Q: The target is a glutaredoxin family protein from Gammaproteobacteria, with this sequence: MKALQLMVREGCHLCDEFEDLLEHHPLGSQFELERVVINNRADLEALYGTKVPVLLGESSEICHYFIDQKALKEYLLSA

The starting binder is an antibody Fv, with its heavy chain (HC) and light chain (LC) each numbered sequentially: VH: EVQLVESGGGLVQPGGSLRLSCAASEFIFDDYFMSWVRQAPGKGLEWVSVISNAGDTNYADSVKGRFTISRDSSKNTLYLQMNSLRAEDTAVYYCARVSGASGFDYWGQGTLVTVSS VL: DIQMTQPPSPLFASVGDRVTITCRASQSIWILLAWYQQKPGKAPKLLIYKASNLQSGVPSRFSGSGSETEFTLTISSLQPDDFATYYCQQLDSGPFTFGQGTKVEIK

Modelled complex:
């Protein structure tokens, strides 16, 4: 079971769709998702504000804007 | 209703350049990704390029290095700069609004680009 | 790149027919597939997104099904307005490729 974080902004329809896709993802049993809202967090806004939605693994970005099925599968299959 | 209006198409010689514009109205332009899709006469649809609401870009291999997608929030306008044009670039060029993984939900009427000597 | 394959065109049909159009992806795209209708001289129009969701304003005689690599657009009872070319598109990863199109023509 791997831990993933999704950086989102409130009012972001693309972020909402990305989260919904992850919640219904066929590999959903292999990860736990933490939704991280960046609104009013200056440090997170500086890092992710122009890139949301951003899907992060433990040490690196998996993808942003669109789900990248290949990148997600490769991350989940890694040690 | 969302409106997208392309302009700037025309006849150009091989190796020439052309800039297409797409004027957007009736939605919050800065909330959406935008894309160009082309269709050669009598042929199917070919995806060309996408730009995020933050300005990040991606291109089809057939146009990489020759085409540049851009946007101007102050004018609610999407652009496609086309350089080093070839005969195979002859097509109707559509701009489209990208609704994430939900597809391209609104399209303009298209503008014809003809590359011919 | 993910290749999208549709059966050879044209598909001949009569008003009232049940019409089925298939689309195959060269690799799994889960449900990240859209269907478009295009009439001559007009822009494409989104019909179905995420394989099976009907776009607002599209008649209920249109439906979509499938997942992974095989997808189907169905018109339950063909109407005169439905003679058009239909494209599938994958939205899994760039480049966001289209099928070559299936033209539905009057029999």
């Amino acid at each position: 079971m791997k831990a993933l974080q999704l950086m989102v902004r409130e009012g972001c329809h693309l972020c909402d769709e990305f989260e919904d896709l992850l919640e219904h993802h066929p590999l959903g049993s292999q990860f736990e998702l933490e939704r991280v809202v960046i609104n009013n967090r200056a440090d997170l806004e500086a890092l992710y504000g122009t890139k949301v939605p951003v899907l992060l693994g433990e040490s690196s970005e998996i993808c942003h804007y669109f789900i990248d099925q290949k990148a997600l599968k490769e991350y989940l299959l890694s040690a | 209703e969302v409106q997208l209006v392309e302009s700037g198409g025309g006849l150009v010689q091989p190796g020439g350049s052309l800039r297409l514009s797409c004027a957007a109205s009736e939605f919050i332009f800065d909330d959406y990704f935008m894309s160009w899709v082309r269709q050669a006469p009598g042929k199917g649809l070919e995806w060309v390029s996408v730009i995020s609401n933050a300005g990040d870009t991606n291109y089809a291999d057939s146009v990489k290095g020759r085409f540049t997608i851009s946007r101007d929030s102050s004018k609610n306008t999407l652009y496609l700069q086309m350089n080093s044009l070839r005969a195979e670039d002859t097509a109707v060029y559509y701009c489209a609004r990208v609704s994430g993984a939900s597809g391209f939900d609104y399209w303009g009427q298209g503008t014809l680009v003809t590359v011919s000597s | 790149d993910i290749q999208m394959t549709q059966p050879p065109s044209p598909l001949f049909a009569s008003v009232g027919d049940r019409v089925t159009i298939t689309c195959r992806a060269s690799q799994s795209i889960w449900i990240l597939l859209a269907w478009y209708q295009q009439k001559p001289g007009k822009a494409p129009k989104l019909l179905i997104y995420k394989a099976s969701n009907l776009q607002s304003g599209v008649p209920s005689r249109f439906s979509g099904s499938g997942s992974e690599t095989e997808f189907t657009l169905t018109i339950s009872s063909l109407q005169p307005d439905d003679f058009a070319t239909y494209y599938c598109q994958q939205l899994d990863s760039g480049p966001f490729t289209f099928g070559q199109g299936t033209k539905v023509e009057i029999k």

Where does it sit?

A: HC F33 lies against target L14, Y65 and F66, while HC S52 and D56 hydrogen-bond to Y65. HC A101, HC S102 and LC K50 engage the target's helical E17, and LC W30 covers target L21, H24, H25 and P26. All structures and effects on binding here are computed, and none has been measured.

Q: Would ordering HC Y to L at position 32, F to V at 33 and A to R at 101 give me a better binder?

A: No, a predicted equivalent, so the parent, meaning the best design so far, stays. HC L32 loses target H13, and V33 keeps only F66. HC R101 gives up the bond to target E17 but reaches L21 and the I67 backbone. The binder shifts, and gains may offset losses.

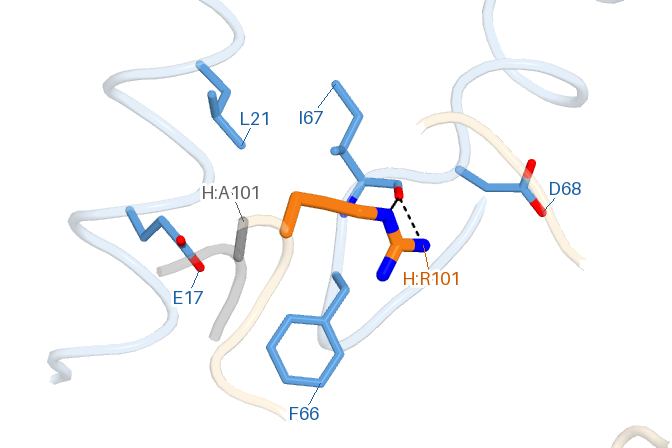
HC A to R at 101 near target E17, L21 and I67, with old side chains gray, new ones orange and target residues blue. In every panel, a dashed line is a polar contact in that particular model; a bond that most other predictions lack is treated as absent in the text.

Q: Assess whether HC V to I at position 98 with LC W to F at 30 damages binding.

A: It does; predicted binding suffers. In the parent, HC V98 touches target F66 and LC W30 spans L21 to P26. The mutant cannot be placed reliably, so either replacement could be responsible.

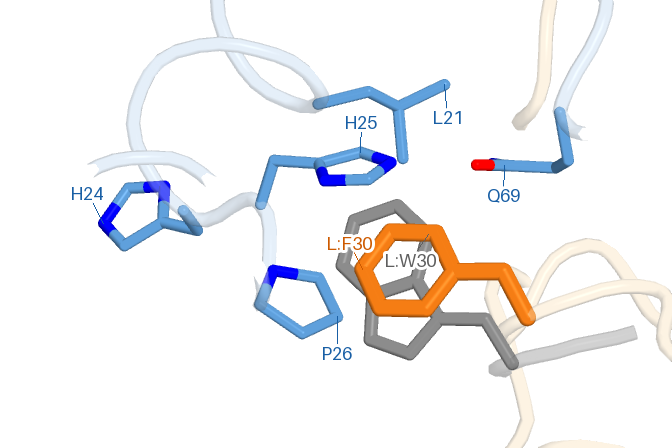
LC W to F at 30 near target L21, H24, H25 and P26.

Q: What would you anticipate from HC Y to H at position 32, F to L at 33 and S to A at 99?

A: A large predicted decline, with an uncertain pose. The parent's rings contact target H13, L14, Y65 and F66, while HC S99 only grazes E17. Replacing both rings is tolerated in the first mutant, so their loss alone is no explanation.

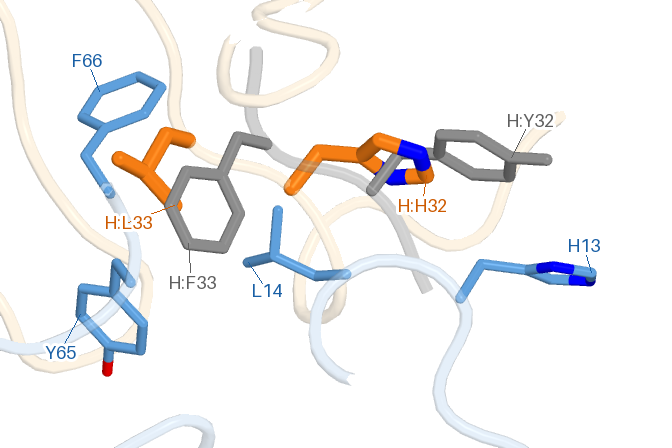
HC Y to H at 32 and F to L at 33 near target H13, L14, Y65 and F66.

Q: Would HC V to P at position 98 and G to D at 100 give a better binder?

A: No, a far worse one in the model, without a dependable pose. Proline could distort the loop beside target F66, and aspartate puts a negative charge near target E17, where the parent has only glycine.

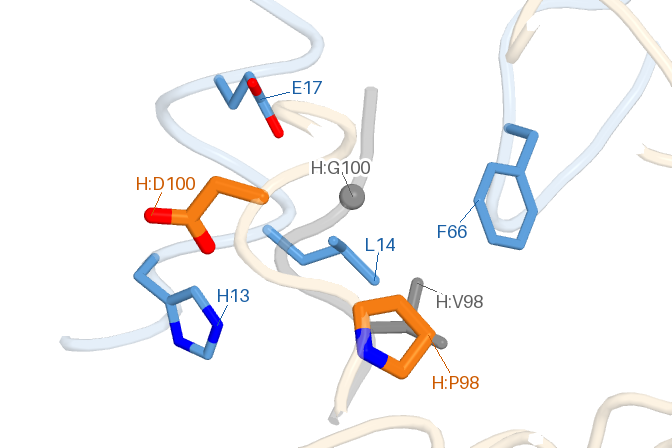
HC V to P at 98 and G to D at 100, overlaid on the parent's pose near target L14, E17 and F66.

Q: Do HC Y to D at position 32 and S to R at 99 damage binding?

A: They don't; predicted binding improves, and this mutant becomes the parent. HC D32 lets go of target H13, but the long HC R99 hydrogen-bonds to it. HC V98 leaves target F66. Trading a ring contact for a polar one may help, though neither replacement is tested alone.

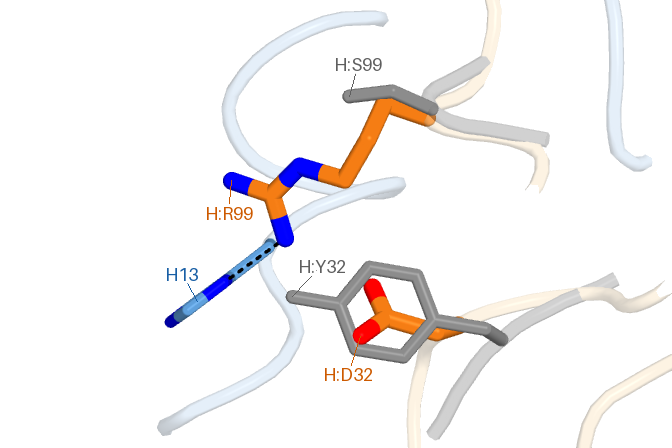
HC Y to D at 32 and S to R at 99 near target H13.

Q: What do you expect from HC S to I at position 52 and S to G at 102?

A: A steep predicted decline. The parent's serines hydrogen-bond to target Y65 and E17, respectively. The mutant's pose is unreliable, but neither new residue has a hydroxyl to supply those side-chain bonds.

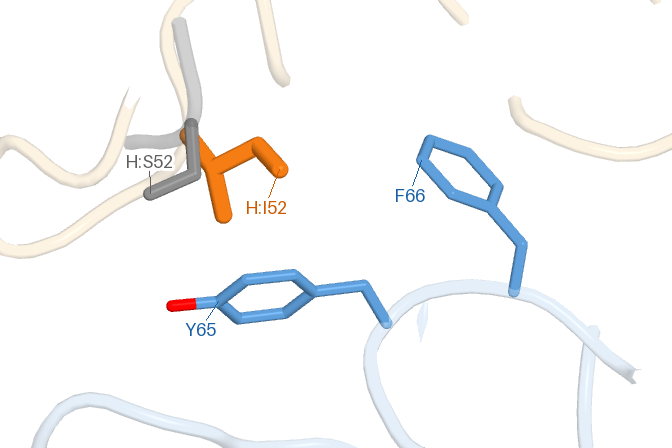
HC S to I at 52 near target Y65 and F66.

Q: Would I get a better binder from HC A to S at position 54, with LC L to F at 32 and L to V at 33?

A: No, it is predicted to be much worse, with no clear placement. In the parent, HC A54 touches target T50, LC L32 touches L21, and LC L33 makes no lasting contact. Phenylalanine may crowd L21, but the effects cannot be separated.

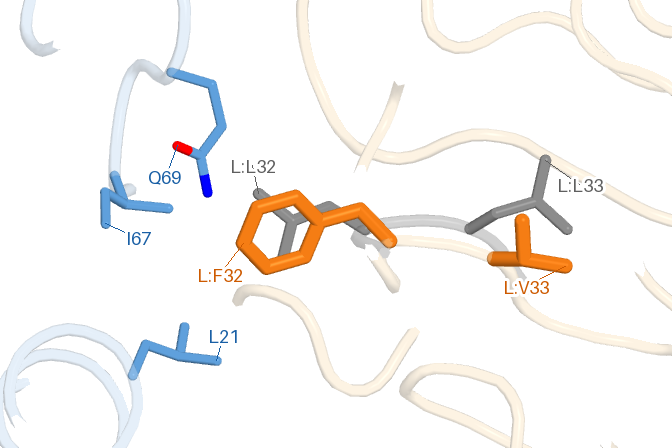
LC L to F at 32 and L to V at 33 near target L21, I67 and Q69.

Q: Assess whether HC A to S at position 101 harms binding.

A: It does; modelled binding suffers. The backbone bond from HC 101 to target E17 disappears, and serine merely brushes E17, L21, F66 and I67. LC D92 also loses its bond to the target Q69 backbone. A hydroxyl may be poorly suited to these mostly nonpolar neighbours.

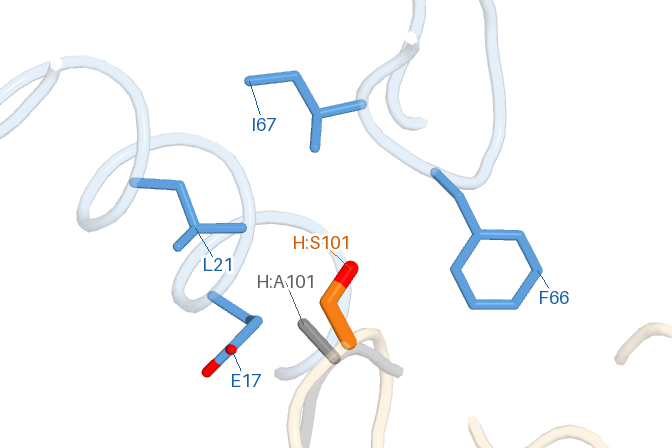
HC A to S at 101 near target E17, L21, F66 and I67.

Q: If you tried LC L to W at position 91, what would you anticipate?

A: A predicted decline. Tryptophan presses against target F66, which leucine hardly reaches, but HC A101 and S102 lose their hydrogen bonds to target E17. The bulk probably displaces that loop, and a new salt bridge from HC R99 to E17 apparently fails to compensate.

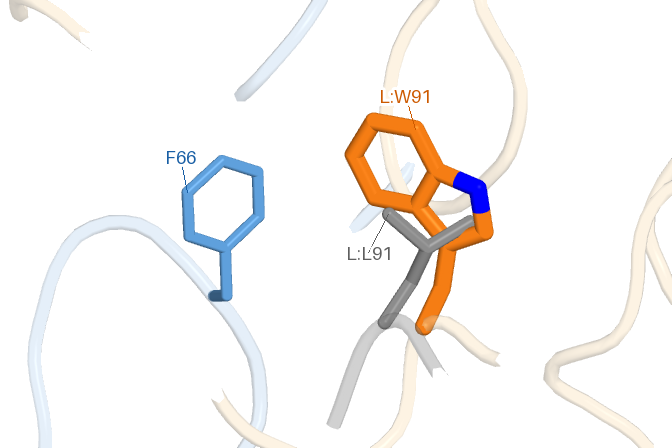
LC L to W at 91 near target F66.

Q: Would ordering LC F to W at position 96 give me a better binder?

A: No, a worse one by prediction. Both rings contact target F66, but LC D92 loses its bond to the target Q69 backbone. The larger ring may nudge its own loop out of position.

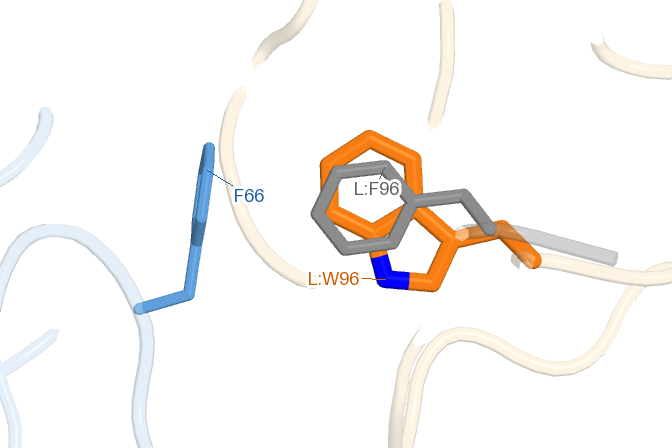
LC F to W at 96 near target F66.

Q: Is binding damaged by HC D to Q at position 31 and G to K at 100, with LC W to H at 30?

A: It is; predicted binding suffers badly, and the pose is unresolved. The parent's HC D31 hydrogen-bonds to the backbone of target H13 and L14, at a helix start, where negative charge is generally welcome. The mutant removes that charge, enlarges HC G100 and shrinks the LC ring over target L21 to P26. Any of these could matter.

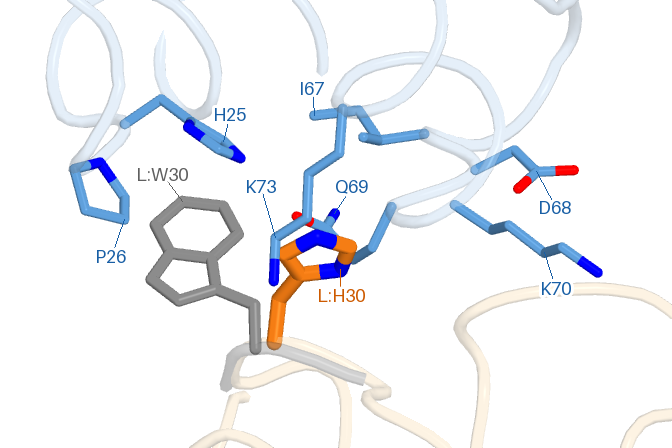
LC W to H at 30, overlaid on the parent's pose near target H25, P26 and Q69.

Q: What would you expect from HC F to K at position 29, A to P at 54 and R to K at 99?

A: A large computed decline. HC K29 gains a bond to the target G11 backbone, and P54 keeps the T50 contact, but K99 loses the bond to H13. Phenylalanine 29 usually supports its own loop, so the damage may be partly internal.

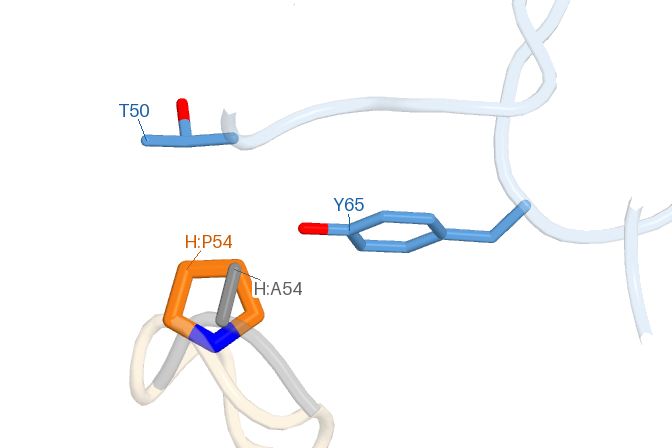
HC A to P at 54 near target T50 and Y65.

Q: Would LC W to Y at position 30 give a better binder?

A: Yes, a far better one in the predictions, and it becomes the parent. Tyrosine keeps contact with target L21, H25, P26 and Q69 and adds hydrogen bonds to the backbone of L21 and H24. LC I31 also reaches L21. The likely advantage is a ring that covers the patch while its hydroxyl satisfies exposed backbone at the helix end.

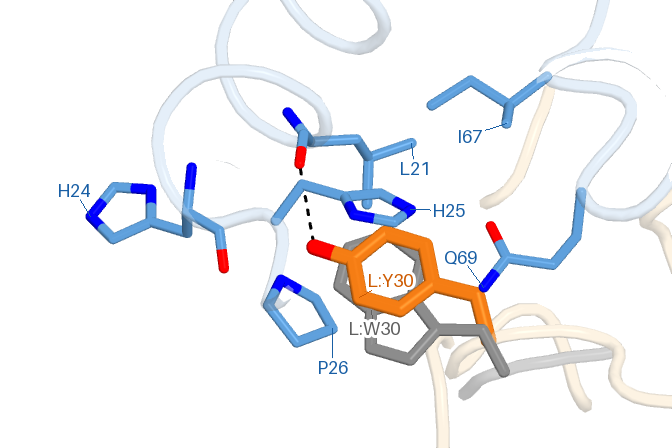
LC W to Y at 30 near target L21, H24, H25, P26 and Q69.

Q: Assess whether LC Y to S at position 30 damages binding.

A: It does; predicted binding falls sharply, and no pose is trustworthy. Serine keeps a hydroxyl, but presumably cannot reach the backbone of target L21 and H24 or cover P26.

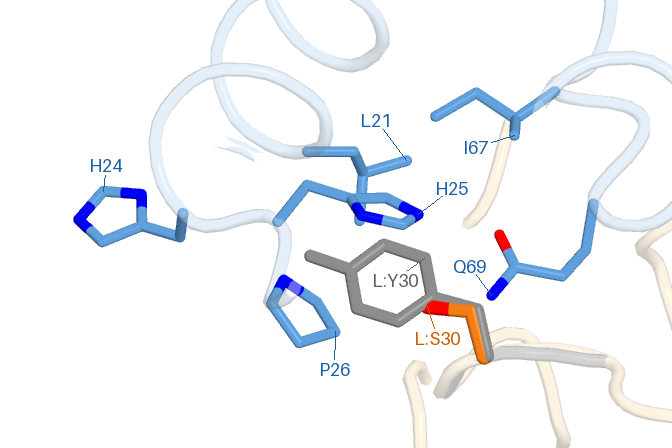
LC Y to S at 30, overlaid on the parent's pose near target L21, H24 and P26.

Q: What do you anticipate from LC Y to T at position 30 and K to V at 50?

A: A severe predicted decline, with the placement in doubt. Threonine probably shares serine's lack of reach, and valine cannot form the salt bridge that LC K50 makes with target E17.

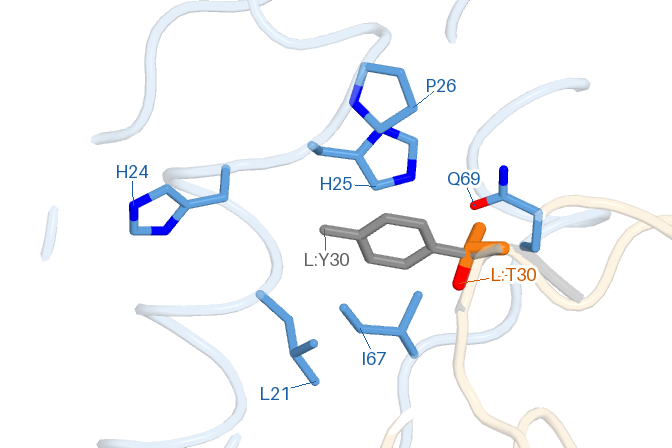
LC Y to T at 30, overlaid on the parent's pose near target L21, H24 and P26.

Q: Would ordering LC L to P at position 91 improve my binder?

A: No, it is expected to bind far worse. Leucine only skims target F66, and proline has no stable contact. Neighbouring LC D92 loses target D68 and its bond to Q69. Together with the tryptophan mutant, this suggests that the position mainly supports the surrounding loops.

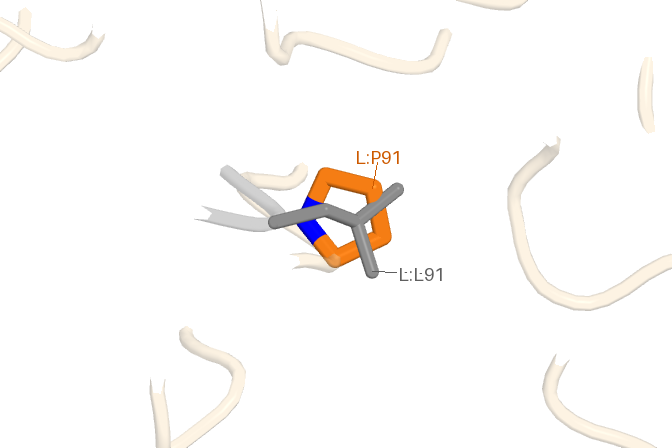
LC L to P at 91, with no target residue close enough to draw.

Q: Do HC A to S at position 54 and R to D at 99, with LC P to T at 95, damage binding?

A: They don't; predicted binding improves, making this mutant the parent. HC S54 keeps alanine's contact with target T50 and adds hydrogen bonds to the T50 backbone and Y65. HC D99 loses target H13, so arginine's bond is dispensable here. LC 95 has no consistent contact before or after. Serine is a plausible contributor, but it is not isolated and also appears in an earlier, much worse mutant.

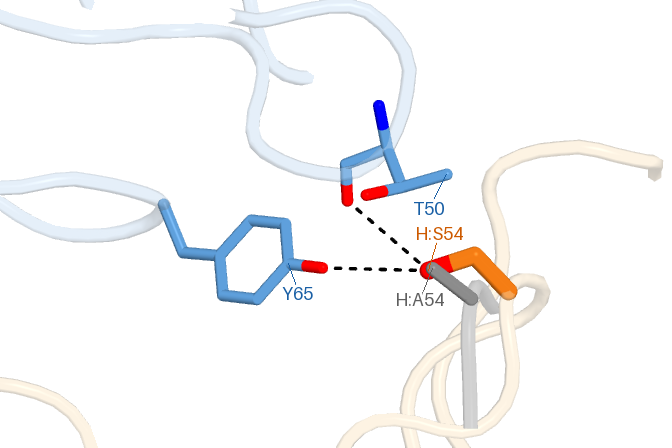
HC A to S at 54 near target T50 and Y65.

Q: Which design is best overall?

A: That last mutant, predicted to bind far better than the start, with a confidently modelled interface. It carries HC D32, S54 and D99, and LC Y30 and T95: VH: EVQLVESGGGLVQPGGSLRLSCAASEFIFDDDFMSWVRQAPGKGLEWVSVISNSGDTNYADSVKGRFTISRDSSKNTLYLQMNSLRAEDTAVYYCARVDGASGFDYWGQGTLVTVSS VL: DIQMTQPPSPLFASVGDRVTITCRASQSIYILLAWYQQKPGKAPKLLIYKASNLQSGVPSRFSGSGSETEFTLTISSLQPDDFATYYCQQLDSGTFTFGQGTKVEIK

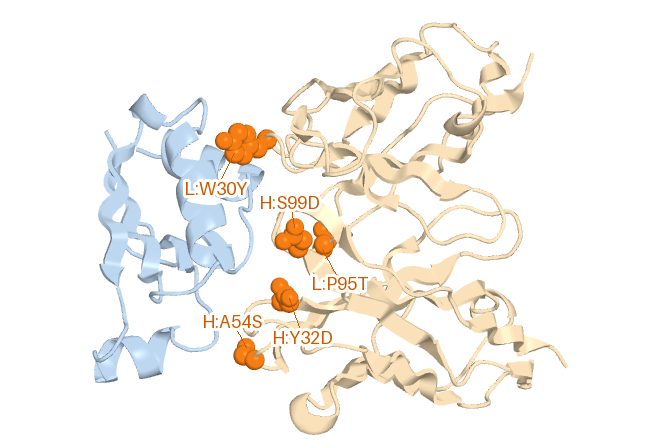
The final complex, with the target pale blue, the binder pale orange and side chains differing from the start as orange spheres.

Q: What does this target want from a binder?

A: Most clearly, the predictions favor tyrosine at LC 30, covering target L21 to P26 and bonding to the backbone there. Around target Y65 and T50, the best design uses small polar residues, HC S52, S54 and D56, while HC F33 and LC F96 meet F66. It holds target E17 with HC A101, HC S102 and the positive LC K50, and caps the backbone of H13 and L14 with HC D31. Several of these roles rest on contacts and combined replacements alone.

The predictions argue against short side chains at LC 30, serine at HC 101, proline at LC 91 and tryptophan at LC 91 or 96. Extra bulk against target F66 seems a poor trade when it costs hydrogen bonds nearby.